# Mutating a nanobody against a Corynebacterium antiporter subunit

The target was putative monovalent cation/H+ antiporter subunit E from Corynebacterium.

Target sequence: MNALIYIPWLIKEIVVSSVSLAASALRPRTGFDPVVVAYPLRVSSQWQMFWFSTSITVTPGTLSLGFRAPVEPGAPTTLLVQAVHGSDQREVIEGLADMEARLAPSVKGQELELAENYYWRVK

Starting nanobody, numbered sequentially along the chain: QVQLQESGGGLVQAGGSLRLSCAASGSTDGIDYMGWYRQAPGKQREFVAISEIGGTDYAGSVKGRFTISRDNAKNTVYLQMNSLEPEDTAVYYCNVDYLYSDYWGQGTQVTVSA

Predicted structure:
């Protein structure tokens, strides 16, 4: 992680997400569509996983719910994330993938090992 | 918008050398980092080298053989590849991060024959 690049980007994300969430809260119908996604991590360092989970939770509109251990050797660790604006669960995954790559550029271009049932809506 | 032009790829025998170049043009004020990735047939794209504020980093498989360098005045990044092996055969992609957006080149083919 290069903090000189990552931290300013993260601050920008926090500001943008805060404005977006505030704007949604001021509308008569907010358009919230919460989703939980099982995000398959590409990073493996505990330090990287800590910063990724923390970055998600400090960003308004997303919350890290916890890690799920790999189901078998070689499978990725999964981070469970709740997003309040989850009408397009694919966009949620793409945003998380972008954040992970900015934290750890070495994972850019690697495909995510998404499970078939990678998201859930509360209904 | 940033446009990337890679060059320097080609065919080389094992043990040989190539130098790749990637020139960024267009709106280049504020490029945060420049780097190289590669994708062999049937494999995922993998990290090769990056030049950013605070230094450089390399993939373990190329450390000591490849050298990344950057000319900020020309917004150009170079990858000097020495002691090439057939396993280095891949399409090499230039990557830059400009104004919080990723830009990728079209790629240049490097083929290392035994």
């Amino acid at each position: 992680m290069n903090a000189l690049i990552y931290i300013p980007w993260l601050i920008k994300e926090i500001v943008v997400s805060s404005v977006s969430l505030a704007a949604s809260a001021l509308r008569p119908r907010t358009g919230f569509d919460p989703v939980v996604v099982a995000y398959p991590l590409r990073v493996s360092s505990q330090w990287q996983m800590f910063w990724f989970s923390t970055s998600i939770t400090v960003t308004p509109g997303t919350l890290s719910l916890g890690f799920r251990a790999p189901v078998e050797p070689g499978a990725p660790t999964t981070l469970l994330v709740q997003a309040v604006h989850g009408s397009d669960q694919r966009e949620v995954i793409e945003g998380l993938a972008d954040m992970e790559a900015r934290l750890a550029p070495s994972v850019k271009g690697q495909e995510l090992e998404l499970a078939e049932n990678y998201y859930w809506r509360v209904k | 918008q940033v446009q990337l032009q890679e060059s320097g790829g080609g065919l080389v025998q094992a043990g040989g050398s190539l130098r790749l170049s990637c020139a960024a043009s267009g709106s280049t004020d504020g490029i945060d980092y420049m780097g190289w990735y590669r994708q062999a047939p049937g494999k995922q794209r993998e990290f090769v080298a990056i030049s950013e504020i605070g230094g450089t980093d390399y993939a373990g498989s190329v450390k000591g053989r490849f050298t990344i360098s950057r000319d900020n005045a020309k917004n150009t990044v170079y990858l000097q590849m020495n002691s090439l092996e057939p396993e280095d055969t891949a399409v090499y992609y230039c990557n830059v991060d400009y104004l919080y957006s990723d830009y990728w080149g079209q790629g240049t083919q490097v083929t290392v024959s035994a």

None of these nanobodies was made or assayed, so the structures and the effects on binding are all predictions.

## Candidate 1

The starting nanobody received D32N, Y33I, I53M and Y100S. In CDR1, Asp32 and Tyr33 grazed target Ile5 and Lys108, respectively. In CDR2, the Ile53 backbone hydrogen-bonded to target Asn2. In CDR3, Tyr100 lay against target Trp9 and Lys12, with a backbone hydrogen bond to target Arg102.

Computed binding went down sharply, and no reliable complex emerged. Losing aromatic surface at position 100 may have contributed, but the mutations could not be judged separately.

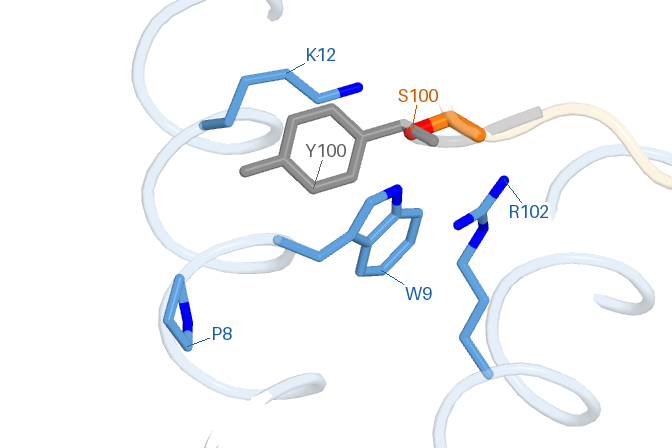
Y100S is shown near target Pro8, Trp9, Lys12 and Arg102, with the old side chain gray, the new one orange and target residues blue. These views use one predicted model apiece and draw its polar contacts as dashes; the text follows the consensus of the predictions, so the two can differ.

## Candidate 2

Y33F and I50L were also made in the starting nanobody. Tyr33 had only brushed target Lys108, while Ile50 in CDR2 rested on target Pro105.

Predicted binding was improved, and this became the template. Phe33 and Leu50 both packed against target Pro105. A proline ring suits nonpolar neighbors, so enclosing it more fully probably helped.

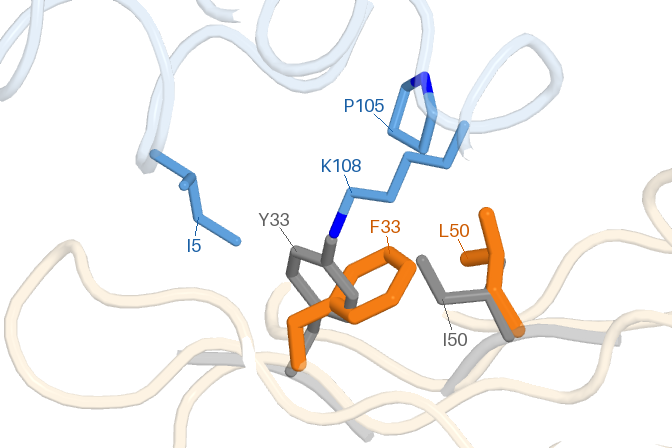
Y33F and I50L are shown with target Ile5, Pro105 and Lys108.

## Candidate 3

I53P replaced the isoleucine whose backbone bonded to target Asn2.

The candidate ranked lower and was dropped. Pro53 reached target Ile5, but the hydrogen bond disappeared, as did the packing of binder Glu52 on that same isoleucine. In this template, the rigid ring may have pulled CDR2 out of position.

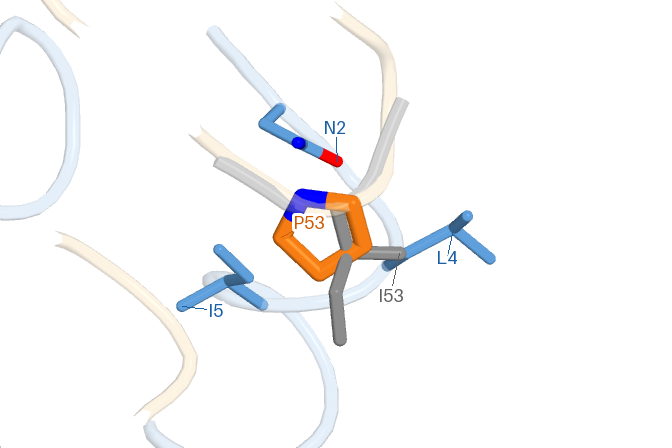
I53P is shown with target Asn2, Leu4 and Ile5.

## Candidate 4

This candidate combined F33L, E52M, N95D and Y100S. Phe33 covered target Pro105, Glu52 hydrogen-bonded to target Asn2 and touched Ile5, and Asn95 hydrogen-bonded to target Lys108. Tyr100 contacted target Trp9, Lys12 and Arg102.

It scored far below the template, with no dependable binding mode. Disturbing so much of the interface at once was probably too costly.

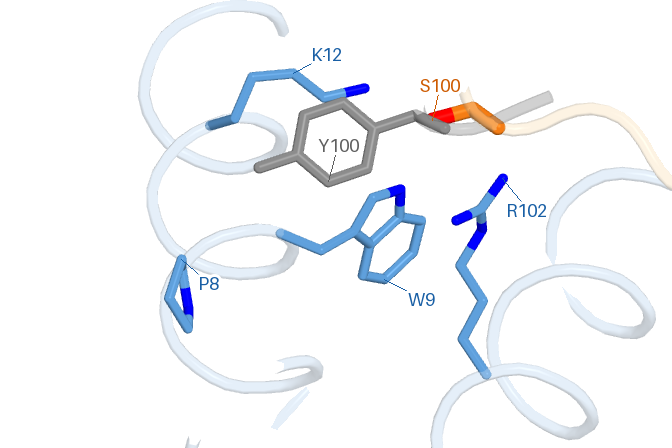
Y100S is shown with target Pro8, Trp9, Lys12 and Arg102.

## Candidate 5

I53P was paired with L99I. Ile53 supplied the backbone bond to target Asn2, whereas Leu99 in CDR3 had no consistent partner.

Predicted binding was greatly reduced, and the nanobody could not be placed with confidence. Proline alone had cost less, so a beta-branched residue at 99 may have suited this version of CDR3 poorly.

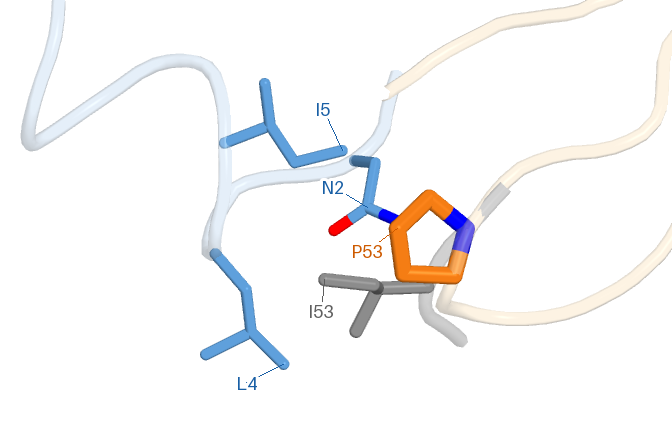
I53P appears beside target Asn2, Leu4 and Ile5.

## Candidate 6

L99I and Y100W changed adjacent CDR3 residues. Leu99 made no lasting contact, while Tyr100 leaned on target Trp9 and Lys12 and bonded to Arg102 through its backbone.

The pair was predicted to be very harmful. No trustworthy complex was found, leaving no contacts to explain the loss.

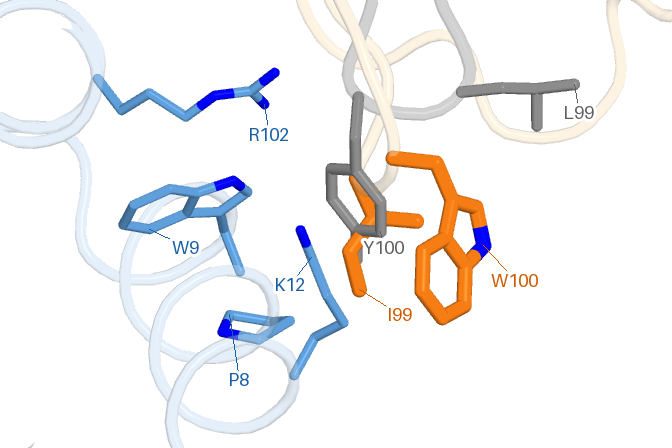
Y100W and L99I are shown with target Pro8, Trp9, Lys12 and Arg102.

## Candidate 7

F33Y added a hydroxyl to the ring over target Pro105, and D97G removed the CDR3 aspartate that formed a salt bridge with target Arg102.

Computed binding fell steeply, and the placement became uncertain. A likely cause was glycine, which both removed a charge facing a basic patch and could loosen the loop.

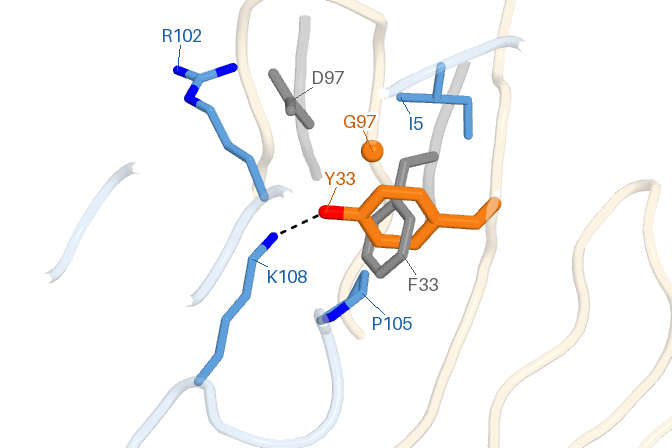
F33Y and D97G are shown with target Ile5, Arg102, Pro105 and Lys108.

## Candidate 8

Y98T was combined with Y100W. Tyr98 had no persistent contact, while Tyr100 engaged target Trp9, Lys12 and Arg102.

This candidate scored above the template and replaced it. The Thr98 backbone now bonded to target Arg102, Trp100 packed on target Lys12, and Leu99 moved onto target Trp9. Binder Asp97 switched its salt bridge from target Arg102 to Lys108, which binder Asp102 released, and Asp32 settled on target Ile5. CDR3 seemed to have rearranged into a better fit, though neither mutation could be credited alone.

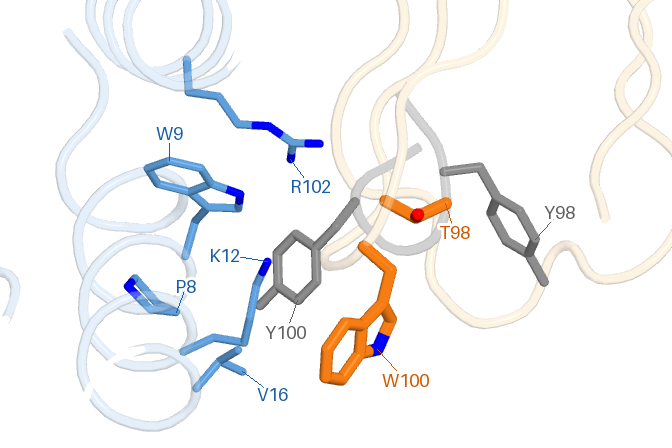
Y100W and Y98T are shown with target Pro8, Trp9, Lys12, Val16 and Arg102.

## Candidate 9

The mutations were I53E and L99H. Ile53 now packed on target Leu4 as well as bonding to Asn2. Leu99 lay against target Trp9 and Lys12, with a backbone bond to the lysine.

The candidate ranked much lower. Glu53 lost the Leu4 contact, and His99 added packing on target Pro8 but lost the backbone bond. Binder Ser101 let go of target Arg102, although Asp97 regained its bridge there. Polar side chains probably matched these greasy helical surfaces poorly.

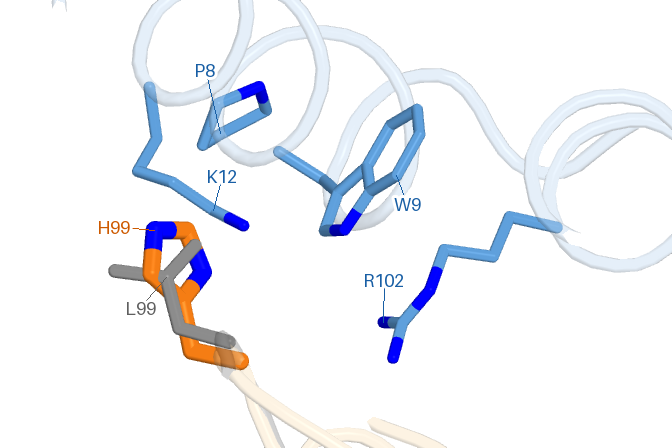
L99H is shown with target Pro8, Trp9, Lys12 and Arg102.

## Candidate 10

E52R reversed the charge of the CDR2 glutamate that touched and hydrogen-bonded to target Asn2.

Predicted binding was severely reduced, with no credible docked arrangement. Arginine is longer and cannot accept a hydrogen bond as a carboxylate does, so it probably disrupted the fit near the target's N-terminus.

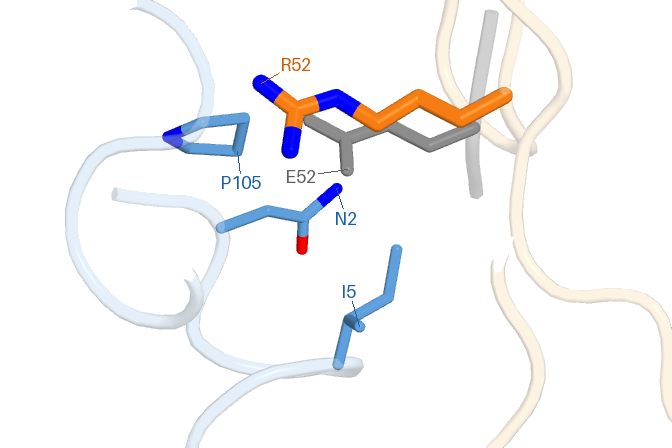
E52R is shown with target Asn2, Ile5 and Pro105.

## Candidate 11

F33Y was tried with S101G. Phe33 sat on target Pro105, and the Ser101 backbone bonded to target Arg102.

Predicted binding was essentially unchanged, and the template was retained. Tyr33 kept Pro105 and added target Ile5, while Gly101 preserved the bond, which needed no side chain. Binder Asp102 regained its bridge to target Lys108 and no longer crowded target Asp98. The main contacts survived, which may explain the tolerance.

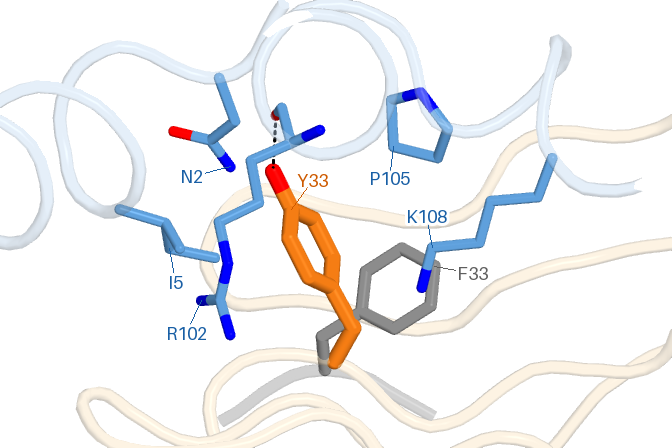
F33Y is shown with target Asn2, Ile5, Arg102, Pro105 and Lys108.

## Candidate 12

D32N and L99R altered the aspartate resting on target Ile5 and the leucine lying against target Trp9 and Lys12.

Computed binding went down heavily, and no convincing complex formed. Arginine would have put a positive charge beside target Lys12, a plausible but unproven cause.

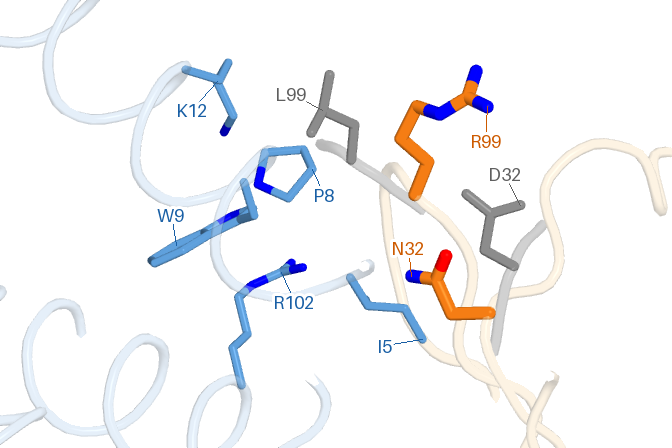
L99R and D32N are shown with target Ile5, Pro8, Trp9, Lys12 and Arg102.

## Candidate 13

Next came D32S, I53T, T98I and L99I. Asp32 touched target Ile5, Ile53 contacted target Asn2 and Leu4, Thr98 bonded to target Arg102 through its backbone, and Leu99 covered target Trp9 and Lys12.

The set was predicted to be strongly harmful. With all three loops altered and no reliable structure, the cause could not be traced.

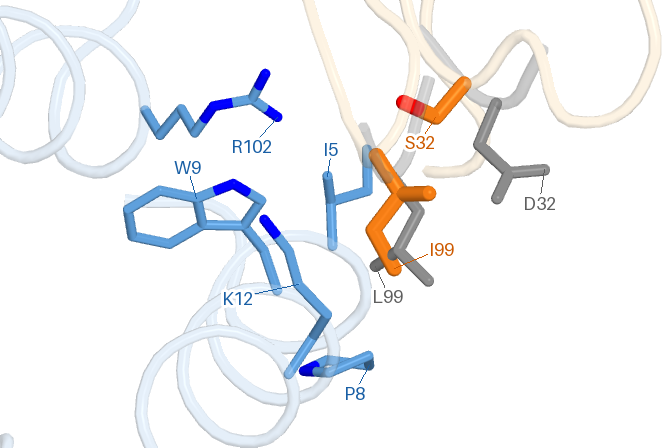
L99I and D32S are shown with target Ile5, Pro8, Trp9, Lys12 and Arg102.

## Candidate 14

G54L enlarged a CDR2 glycine that skimmed target Asn2, and D97N neutralized the aspartate bridged to target Lys108.

The result scored far below the template. Leu54 reached target Leu4, but binder Ile53 lost its hold on both Leu4 and Asn2. Asn97 only grazed target Arg102 and Lys108, and binder Asp102 took over the salt bridge. A displaced CDR2 and the missing charge could each have contributed.

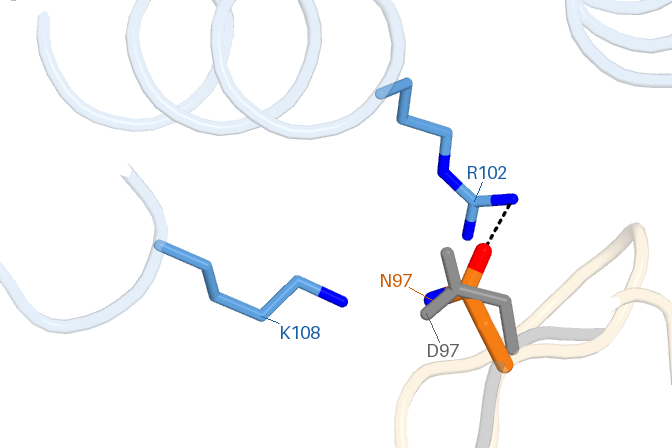
D97N is shown with target Arg102 and Lys108.

## Candidate 15

This candidate carried I53P, T98N, L99I and D102T. Ile53 contacted target Asn2 and Leu4, Thr98 bonded to target Arg102, and Leu99 engaged target Trp9 and Lys12. Binder Asp102, in CDR3, sat near the similarly charged target Asp98.

Computed binding went up, giving a new template. Pro53 kept both contacts and added target Ile5, Asn98 kept the backbone bond, and Ile99 gained one to target Trp9. Thr102 made only glancing contacts but removed the repulsion, which may have helped. I53P and L99I had appeared in poorer candidates, so their effects evidently depended on the surrounding sequence.

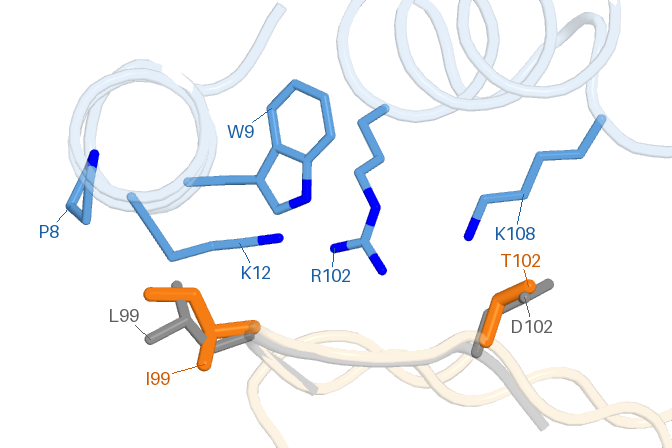
L99I and D102T are shown with target Pro8, Trp9, Lys12, Arg102 and Lys108.

## Candidate 16

L50I and I99K changed the leucine on target Pro105 and the isoleucine that packed on and bonded to target Trp9 and Lys12.

Predicted binding was reduced, so neither was kept. Ile50 only just reached Pro105. Lys99 retained the backbone bonds but shifted its packing to target Pro8, while binder Trp100 picked up target Val16. Looser packing at both sites, and a positive charge near target Lys12, were likely costs.

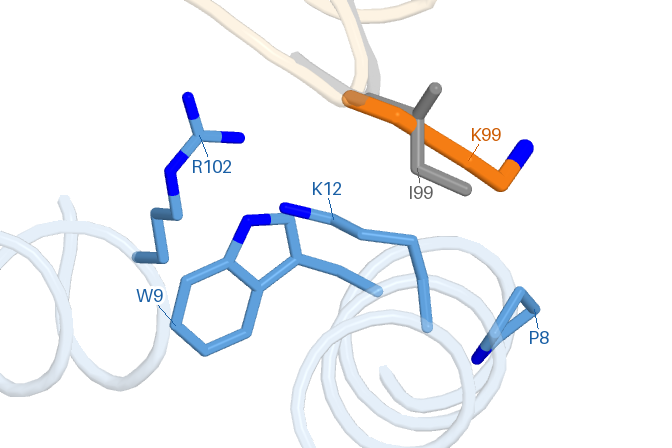
I99K is shown with target Pro8, Trp9, Lys12 and Arg102.

## Candidate 17

D32N alone converted the aspartate against target Ile5 into an amide.

It was predicted to be helpful and was carried forward. Asn32 kept that contact, binder Phe33 gained packing on target Lys108, and framework Trp104 reached target Gly109. A neutral group is probably easier to bury against isoleucine than a carboxylate. The earlier losses with D32N had all involved other mutations.

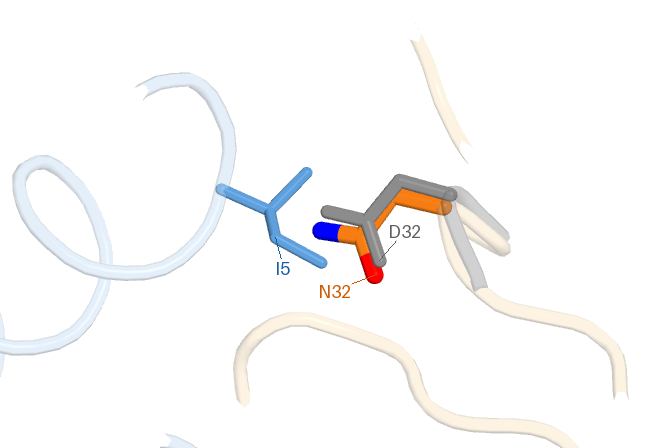
D32N is shown with target Ile5.

## Candidate 18

F33W enlarged the ring that touched target Ile5, Pro105 and Lys108.

The candidate ranked far lower. Trp33 kept Ile5 and Pro105 but lost Lys108. Elsewhere, binder Glu52, Pro53 and Trp104 lost their packing on target Ile5, Leu4 and Gly109, respectively. The indole was probably too bulky and wedged the surfaces apart.

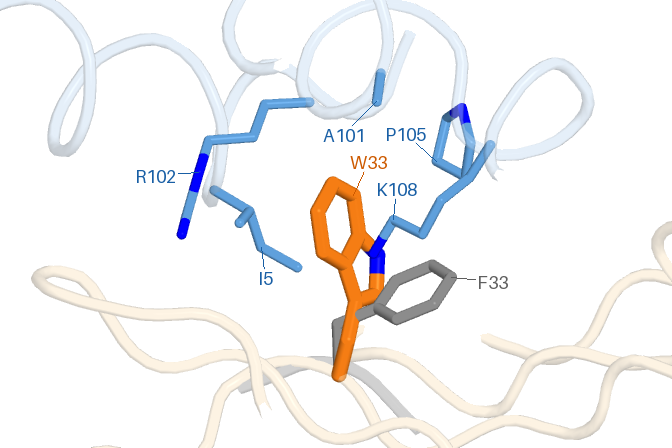
F33W is shown with target Ile5, Ala101, Arg102, Pro105 and Lys108.

## The best design and what the target wants

Candidate 17 was the best overall, ranking far above the starting nanobody with a confidently predicted interface. It carried D32N, Y33F, I50L, I53P, Y98N, L99I, Y100W and D102T.

Final sequence: QVQLQESGGGLVQAGGSLRLSCAASGSTDGINFMGWYRQAPGKQREFVALSEPGGTDYAGSVKGRFTISRDNAKNTVYLQMNSLEPEDTAVYYCNVDNIWSTYWGQGTQVTVSA

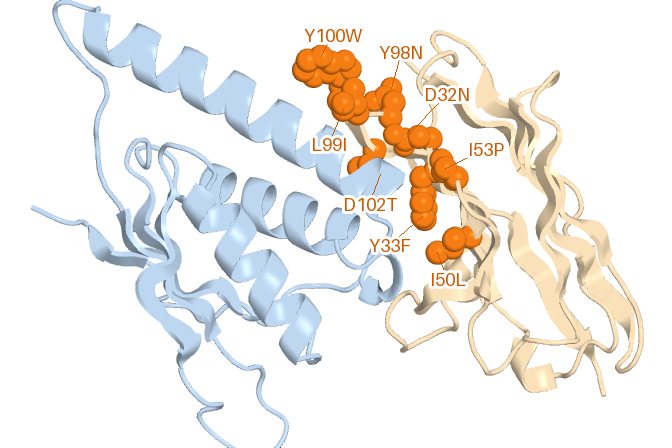
The final complex is shown with the target pale blue, the binder pale orange and side chains that differ from the start as orange spheres.

Around target Ile5 and Pro105, the predictions favored close, uncharged packing: asparagine at binder position 32, phenylalanine at 33 (tyrosine was tolerated) and leucine at 50. Target Asn2 and Leu4 were best met by Glu52 and a nonpolar residue at 53, with proline succeeding only alongside CDR3 changes.

Against target Trp9 and Lys12, the models preferred an aliphatic residue at 99 and an aromatic one at 100. Target Arg102 took backbone bonds from binder positions 98 and 101, suggesting that loop shape mattered most there. Target Lys108 was held by binder Asn95 and the negative charge of Asp97, while the best design had a neutral residue at 102, away from like-charge repulsion with target Asp98. Framework Tyr37, Gln44, Arg45, Phe47 and Trp104, none of them mutated, covered the target stretch from Pro105 to Glu111.

The predictions argued most directly against tryptophan at binder position 33 and arginine at 52. Less certainly, since these came with other mutations, they disfavored basic or polar residues at 99, serine at 100, glutamate at 53, bulk at 54 and loss of the charge at 97.